Scientist: The target is a bacterial type IV restriction endonuclease Mrr domain-containing protein, possibly just one domain of it: MVVHAAKAIRQHHPKMCLTLDIQDAPGDPVPPFINGHRPDIRGWSIGACFCALIAEAKTDGDIDNNHTRSQVDAYLRYLDTIKSGIGIFILAVNGEAADTARGLLKFHCRAQVSSCLQVEVFDGLDFWALGPLGGELWRLS

The starting binder is a nanobody, numbered sequentially along its chain: QVQLVESGGGLVQAGGSLRLSCAASGFTISSLIIAWYRQAPGKEREWVAAIKASGGETKYADSVKGRFTISRDNAKNTVYLQMNSLKPEDTAVYYCYVMGPFPYWGQGTQVTVSA

In silico complex, binder last:
């Protein structure tokens, strides 16, 4: 799932440089710990403004739990520190789990409004932004 | 070179109207979701309206439904917010926001509605 999500992120954000939590050889870079958690994917790009990205892949049974909530909170707190750019958080799930992902994320819609954040779900095919009231996903792709 | 520039803000009496513009340069907005947000003094920024890429569907916050209209002119690469029946509660800095692969905030335009 991490490799599939990373490939899709490169297509969706073509200037994004990515680091994945996959070690195939000694010394391969992995994402750093961020507020006590190591994300599956960390990215950045320089364009009109700086963009920072964190993505986390979850299986269907591993979404709606306290560990995932703790990870999301940690990553969004970090992304919120970016004052001169945009933070992007992506929860990558299987297509059947997109509404479960929206439900977990629904209260983070205010972070999009009050900070330079975009909170997204990747459903295995498309990227969706969390709508401003948290009640729906708005298709980006 | 990429810019979003809001204009059309000002001082208006309650019951009056203003039209805000959000002009984009350096990229095309016709395929993007564009939203208006506002921030009153001492308050969090809140969503006002959005126009979606596909089909041009519009959405509004309950507080502005029936009074505000968002629209897009692709030939001018510009999004508008027509604000009618303005109330003192509408006083805020209004921001244009692009949702997409590279999200963007405009600089904002002040709207002041006097009683």
């Amino acid at each position: 799932m991490v490799v599939h999500a990373a490939k899709a992120i490169r297509q969706h954000h073509p200037k994004m440089c990515l680091t994945l939590d996959i070690q195939d050889a000694p010394g391969d870079p992995v994402p750093p710990f961020i507020n006590g958690h190591r994300p599956d994917i960390r990215g950045w790009s320089i364009g009109a403004c700086f963009c920072a990205l964190i993505a986390e892949a979850k299986t269907d049974g591993d979404i709606d739990n306290n560990h995932t909530r703790s990870q999301v909170d940690a990553y969004l707190r970090y992304l919120d520190t970016i004052k001169s750019g945009i933070g992007i958080f992506i929860l990558a799930v299987n297509g059947e789990a997109a509404d479960t992902a929206r439900g977990l994320l629904k209260f983070h819609c205010r972070a999009q409004v009050s900070s330079c954040l975009q909170v997204e779900v990747f459903d295995g095919l498309d990227f969706w932004a969390l709508g401003p009231l948290g009640g729906e996903l708005w298709r980006l792709s | 070179q990429v810019q979003l520039v809001e204009s059309g803000g000002g001082l208006v009496q309650a019951g009056g109207s203003l039209r805000l513009s959000c002009a984009a340069s350096g990229f095309t907005i016709s395929s993007l979701i564009i939203a208006w947000y506002r921030q009153a003094p001492g308050k969090e920024r809140e969503w006002v309206a959005a126009i979606k890429a596909s089909g041009g569907e519009t959405k509004y916050a309950d507080s502005v439904k029936g009074r505000f209209t968002i629209s897009r002119d692709n030939a001018k690469n510009t999004v508008y917010l027509q604000m009618n029946s303005l109330k003192p509660e509408d006083t805020a800095v209004y921001y244009c926001y692009v949702m997409g692969p590279f999200p963007y905030w405009g600089q904002g335009t002040q709207v002041t509605v006097s009683a």

Where do they meet?

Colleague: On a surface made mostly of strands and loops. Every structure and every effect on binding here is computed, not measured. The target's Trp138 is surrounded by the binder's Ile33, Trp47, Ala50, Lys52 and Met99. In the binder's CDR3 loop, Tyr97 and the Gly100 backbone hydrogen-bond to target Gln118, the Pro101 backbone bonds to target His13, and Pro103 rests against target Ile86, Ile88 and Gln118.

Scientist: Each variant is built on the best design so far, the incumbent, and compared with it. What happens with Y97F, P101R and F102I, all in CDR3?

Colleague: The modelled interface deteriorates, so the starting design stays. Phenylalanine lacks the hydroxyl that Tyr97 can offer target Gln118, and arginine replaces a compact proline beside target His12 and His13. Either could matter, but the variant has no reliable placement from which to read new contacts.

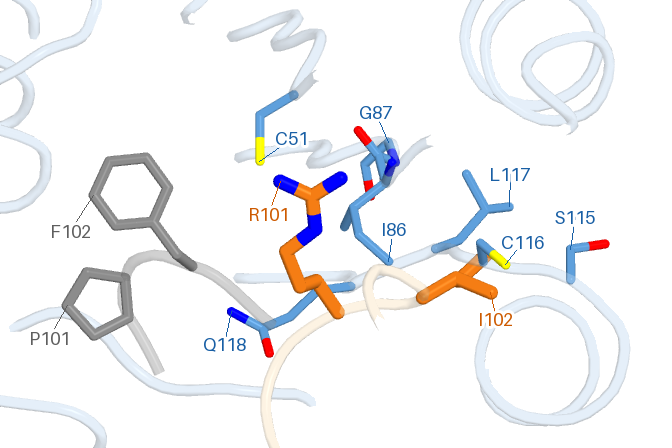
P101R and F102I overlaid on the starting pose near target Ile86 and Gln118, with old side chains gray, new ones orange and target residues blue. In every panel, a dashed line is a polar contact in that particular model; a bond that most other predictions lack is treated as absent in the text.

Scientist: How about I33F in CDR1, with Y97R and P101V?

Colleague: It deteriorates sharply, and the binding position becomes uncertain. Binder Ile33 lies against target Trp138, where a phenyl ring may be too bulky. Arginine also puts a charge in place of the tyrosine bonded to target Gln118, and valine removes the proline's backbone constraint.

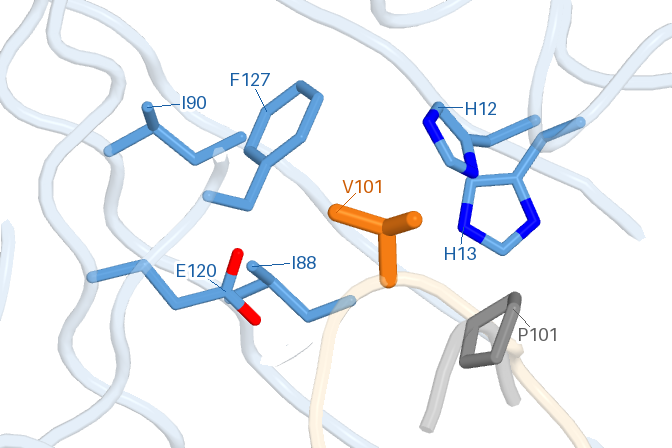
P101V with target His12, His13 and Ile88.

Scientist: And I33V, K59R in CDR2, and Y104M in CDR3?

Colleague: The modelled interface improves greatly, and this becomes the incumbent. Lys59 only grazes target Glu136 and Trp138. Arg59 lies against both, forms a salt bridge with Glu136 and hydrogen-bonds to the target's Leu137 backbone. Its longer reach and several donor groups seem well suited to that spot. Val33 keeps Trp138 and adds target Leu140, while Met104 gives up the tyrosine's contact with target Ala48.

The framework contacts shift too. Binder Tyr37 gains a hydrogen bond to the target's Pro132 backbone, and binder Arg45 meets target Leu133. The Gly100 bond to Gln118 disappears, as do Trp47's contact with Pro132 and Pro101's with His12. Arg59 is a tempting explanation, but the three edits share the result.

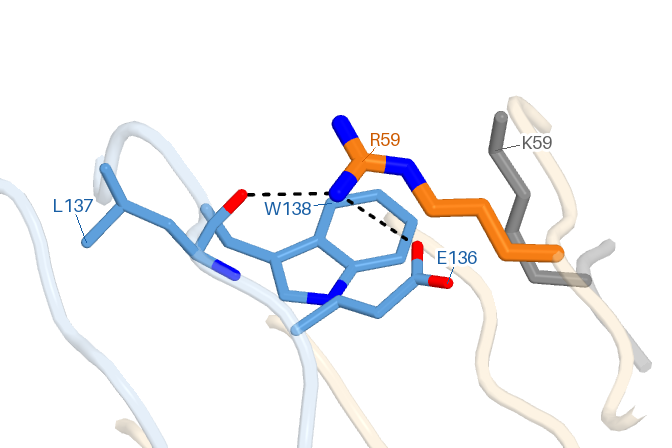
K59R with target Glu136, Leu137 and Trp138.

Scientist: With those three carried forward, what do R59K, P101S and P103F give?

Colleague: A large deterioration, with no dependable pose. Returning to lysine probably weakens the links to target Glu136 and Leu137. Losing both prolines may loosen CDR3, and phenylalanine needs much more room against target Ile86 and Ile88.

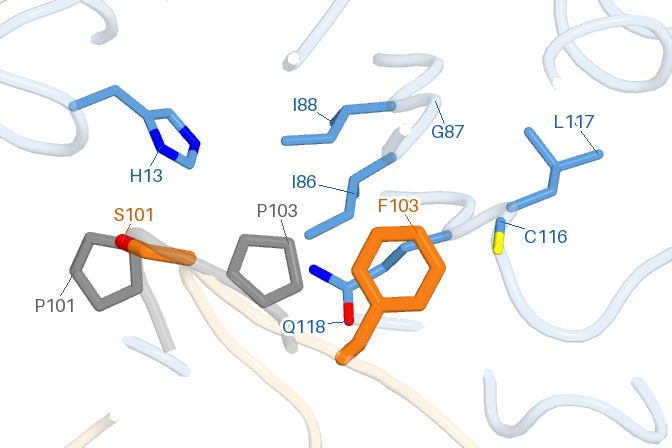
P103F and P101S with target His13, Ile86, Ile88 and Gln118.

Scientist: What about Y97N and V98T, neighbors in CDR3?

Colleague: The modelled interface deteriorates badly, and the nanobody cannot be placed with confidence. In the incumbent, Tyr97 both bonds to target Gln118 and leans on target Pro132. Asparagine can hydrogen-bond but is probably too short to do both jobs. Binder Val98 only skims Gln118, though a polar threonine could affect the loop's base.

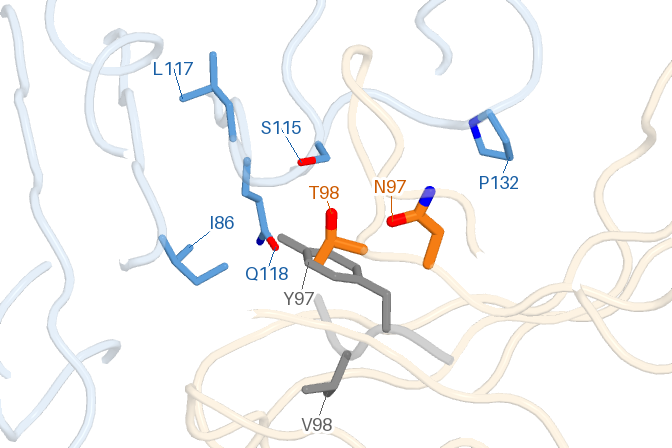
Y97N and V98T with target Gln118 and Pro132.

Scientist: Suppose the edits are F102Y and P103I.

Colleague: Then it deteriorates heavily, leaving the pose unresolved. Binder Phe102 sits against target Pro14 and Lys15, where an added hydroxyl might lack room or a partner. Isoleucine suits the greasy Ile86 and Ile88 patch chemically, but cannot hold the backbone as proline does.

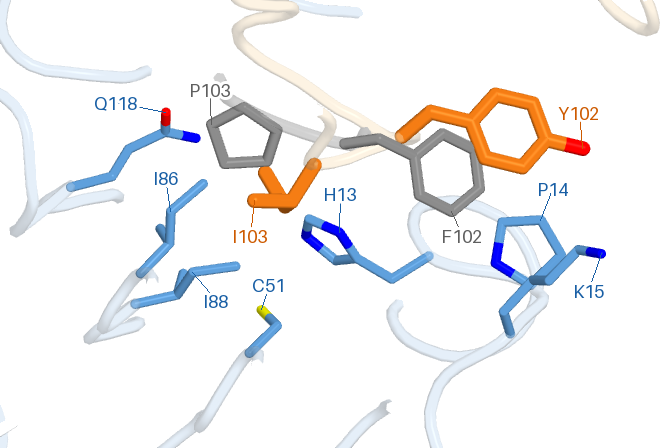
P103I and F102Y with target Pro14, Lys15, Ile86 and Ile88.

Scientist: How do E57R and R59K in CDR2 fare alongside P103G?

Colleague: The deterioration is large, and no trustworthy complex emerges. Binder Glu57 touches target Trp138, and arginine reverses its charge just as Arg59 is removed. Glycine strips away the ring that covers target Ile86 and Ile88, probably adding flexibility as well.

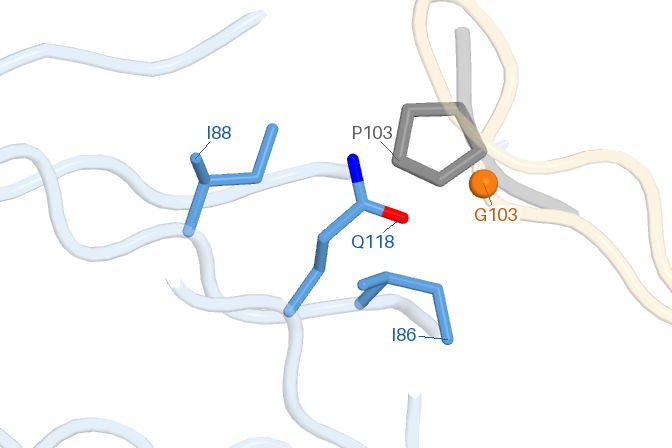
P103G overlaid on the incumbent's pose, with target Ile86, Ile88 and Gln118.

Scientist: And E57Q, R59K and P101I?

Colleague: Here too the modelled interface deteriorates steeply, without a clear pose. Glutamine roughly preserves the shape of Glu57 beside target Trp138. The likelier costs are losing Arg59's polar network and disturbing the backbone that bonds to target His13, though these cannot be separated.

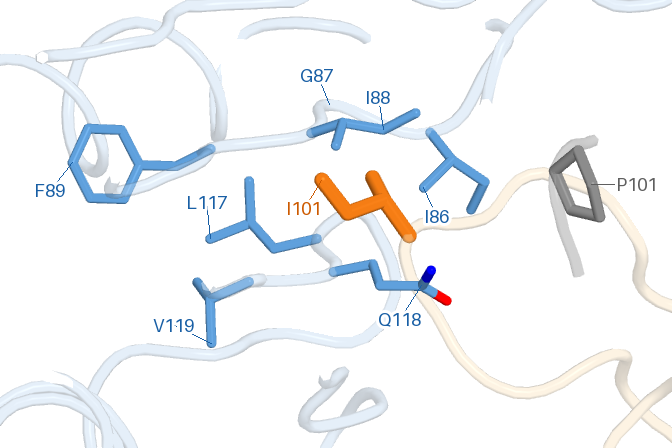
P101I overlaid on the incumbent's pose, with target Ile86, Ile88 and Gln118.

Scientist: What comes of Y97W, M99L and P101D?

Colleague: A severe deterioration, with the placement in doubt. Binder Met99 bonds through its backbone to target Gln118 and contacts target Ala129, Leu130 and Trp138. Branched leucine may fit that space less well than a flexible methionine. Tryptophan enlarges position 97, and aspartate brings a charge to the proline's place.

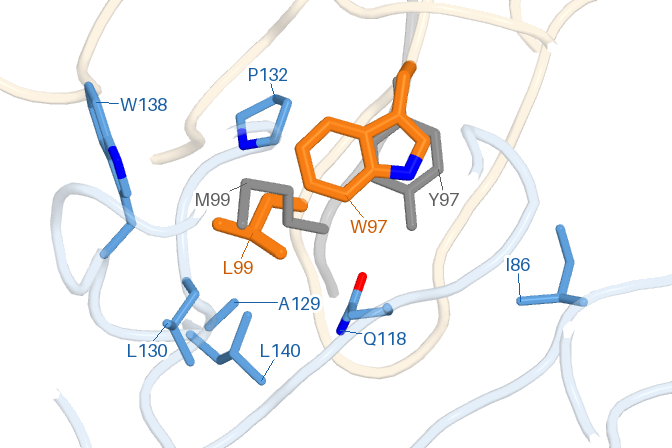
M99L and Y97W with target Gln118, Ala129, Pro132 and Trp138.

Scientist: What if Y97W is paired with R59M?

Colleague: The modelled interface deteriorates by a wide margin, and the pose is unreliable. Methionine could still lie against target Trp138, but it cannot form a salt bridge with Glu136 or donate a side-chain hydrogen bond to Leu137. Tryptophan's donor sits differently from tyrosine's and may miss target Gln118.

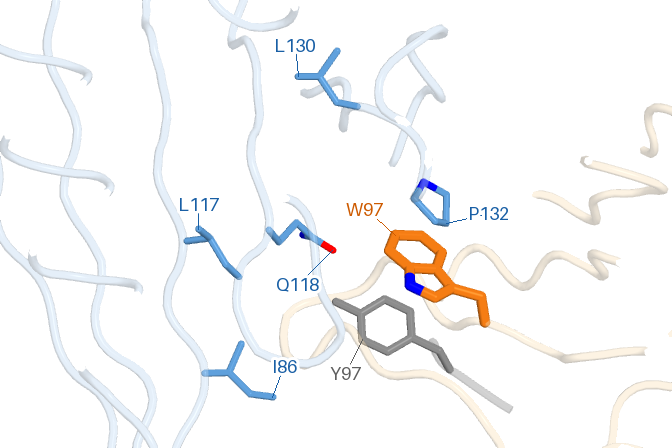
Y97W with target Gln118, Leu130 and Pro132.

Scientist: How does the combination of V33K, R59T and F102D do?

Colleague: It brings a major deterioration and no settled binding position. Lysine puts a charge where Val33 meets the hydrophobic target residues Trp138 and Leu140. Threonine is probably too short to reach target Glu136, and aspartate removes the ring lying against target Pro14 and Lys15.

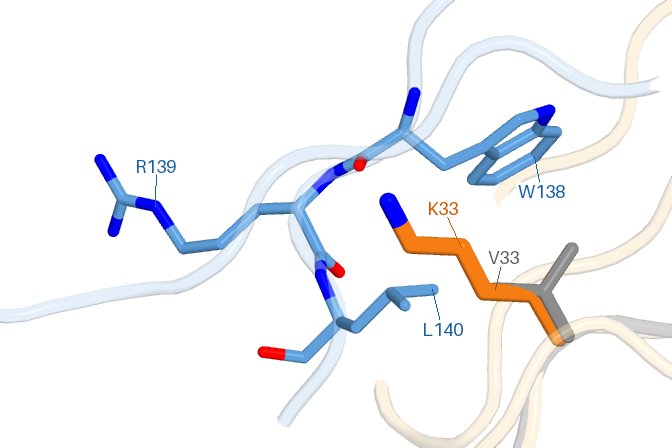
V33K overlaid on the incumbent's pose, with target Trp138, Arg139 and Leu140.

Scientist: And two leucines, V33L and P101L?

Colleague: The modelled interface deteriorates strongly, and new contacts cannot be assigned. Hydrophobicity alone seems insufficient. Leucine is longer than valine and may crowd target Trp138. At binder position 101, the bond to target His13 comes from the backbone, so proline's contribution may be to hold that backbone in position.

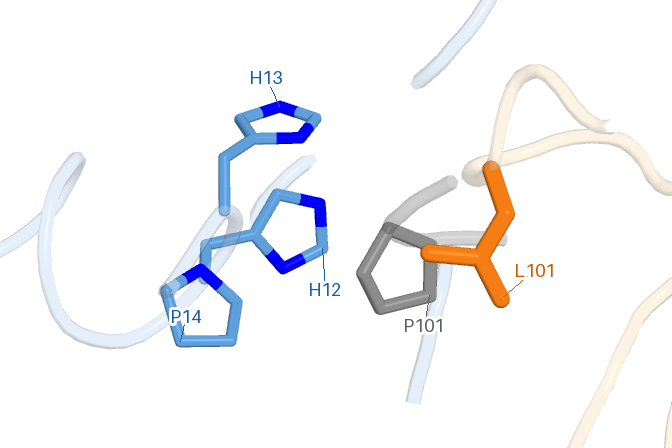
P101L overlaid on the incumbent's pose, with target His12, His13 and Pro14.

Scientist: What is predicted for K52L in CDR2 with V98A?

Colleague: A large deterioration, although the contacts remain readable. Binder Lys52 lies against target Trp138 and hydrogen-bonds to the target's Arg139 backbone. Leu52 keeps the first contact and loses the second, which suggests a donor is useful here. Ala98 loses valine's faint touch on target Gln118.

Elsewhere, binder Trp47 gains contact with Trp138 and Phe102 with target Cys51, while Glu57 leaves Trp138 and Met99 leaves target Leu130. These shifts don't clearly explain so large a drop.

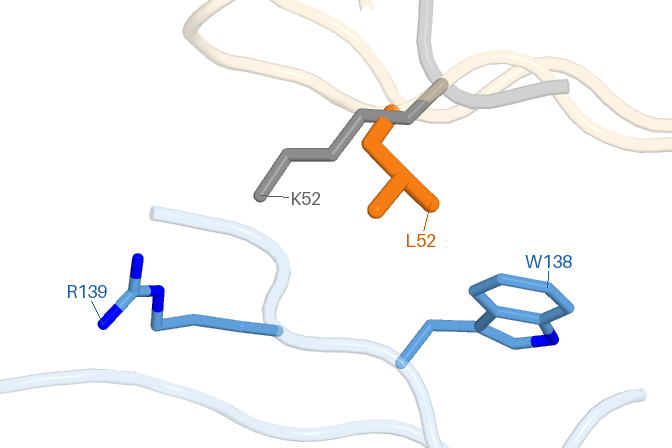
K52L with target Trp138 and Arg139.

Scientist: Consider S31Q and V33M in CDR1, together with P101Y.

Colleague: The modelled interface deteriorates considerably, with no convincing pose. Binder Ser31 has no consistent contact to lose. Suspicion falls more on the longer methionine beside target Trp138 and Leu140, and on a bulky tyrosine replacing the proline at target His13.

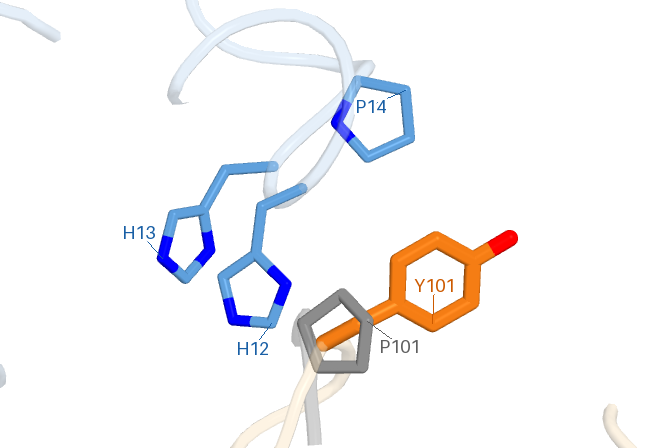
P101Y overlaid on the incumbent's pose, with target His12, His13 and Pro14.

Scientist: What do K52Q and F102M do?

Colleague: The modelled interface improves, and the variant takes over as incumbent. Gln52 keeps both of lysine's interactions, with target Trp138 and the Arg139 backbone. Set beside the leucine variant, this suggests the position benefits from a hydrogen-bonding side chain but needs no positive charge.

Met102 trades the phenylalanine's contacts with target Pro14 and Lys15 for one with target Cys51, where a flexible nonpolar chain may settle more easily. Binder Met99 loses target Leu130. Neither edit appears alone, so the gain belongs to the pair.

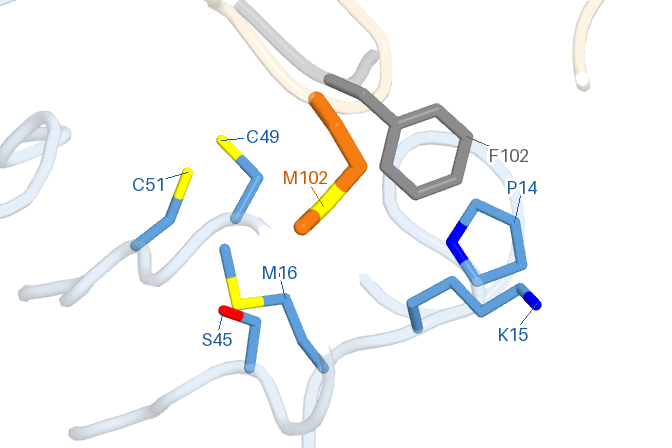
F102M with target Pro14, Lys15 and Cys51.

Scientist: Keeping that pair, how about V33I and M102Y?

Colleague: The modelled interface deteriorates drastically, and the pose becomes uncertain. Isoleucine adds a carbon beside target Trp138 and Leu140, though the starting design accommodates it. Tyrosine puts a rigid ring and a hydroxyl where Met102 meets target Cys51. Both variants with Tyr102 fare poorly, but each carries another edit.

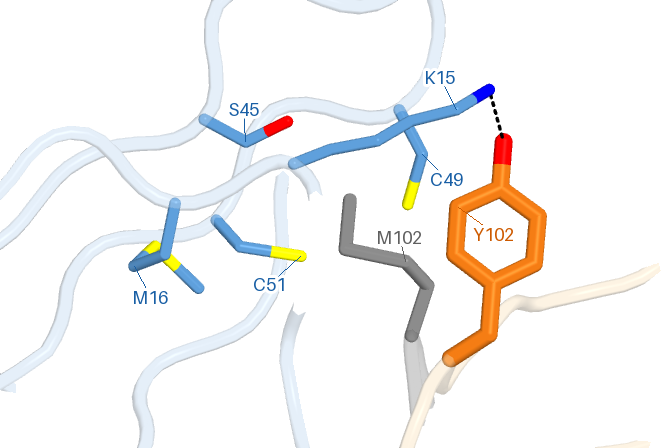
M102Y with target Lys15, Met16 and Cys51.

Scientist: And Y97W, M99V and P101V?

Colleague: They cause a large deterioration, with no credible placement. Valine is probably too short to span target Ala129 and Trp138 as Met99 does. All three replaced residues also hydrogen-bond to target Gln118 or His13, so reshaping this stretch may disturb several anchors together.

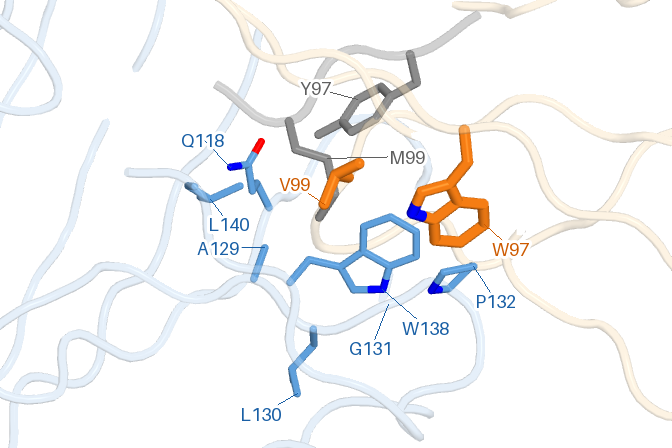
M99V and Y97W with target Gln118, Ala129, Pro132 and Trp138.

Scientist: Which design comes out best overall?

Colleague: The one carrying I33V, K52Q, K59R, F102M and Y104M. Its modelled interface is confidently placed and greatly improved over the start: QVQLVESGGGLVQAGGSLRLSCAASGFTISSLVIAWYRQAPGKEREWVAAIQASGGETRYADSVKGRFTISRDNAKNTVYLQMNSLKPEDTAVYYCYVMGPMPMWGQGTQVTVSA

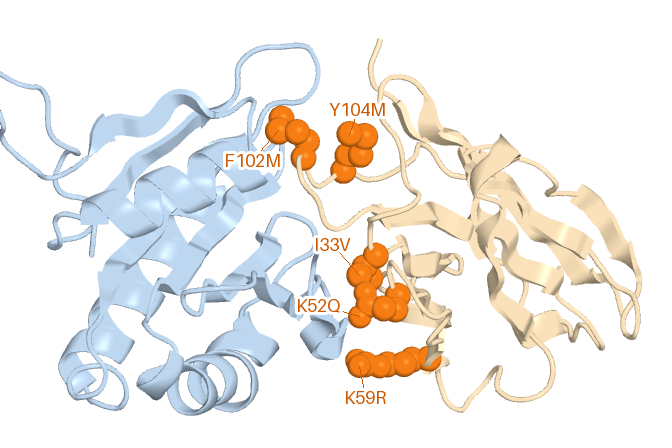
The whole final complex, with the target pale blue, the binder pale orange and side chains that differ from the start as orange spheres.

Scientist: So what does this target want from a binder?

Colleague: The predictions favor close packing around target Trp138, edged with polar bonds. On the binder, that means small, hydrophobic Val33 and Ala50, a flexible Met99, a donor such as Gln52 for the target's Arg139 backbone, and Arg59 for target Glu136 and Leu137.

They also favor Tyr97 bridging target Gln118 and Pro132, Pro101 presenting its backbone to His13, Met102 against Cys51, and Pro103 over Ile86 and Ile88. The framework's Tyr37, Arg45 and Trp105 add support around target Pro132, Leu133 and Ser115.

They argue against bulk or charge at binder position 33, leucine at 52, tyrosine or aspartate at 102, and replacing Arg59, Tyr97, Met99 or either CDR3 proline. Every variant combines edits, so these preferences are inferences, and whether any design really binds is unknown.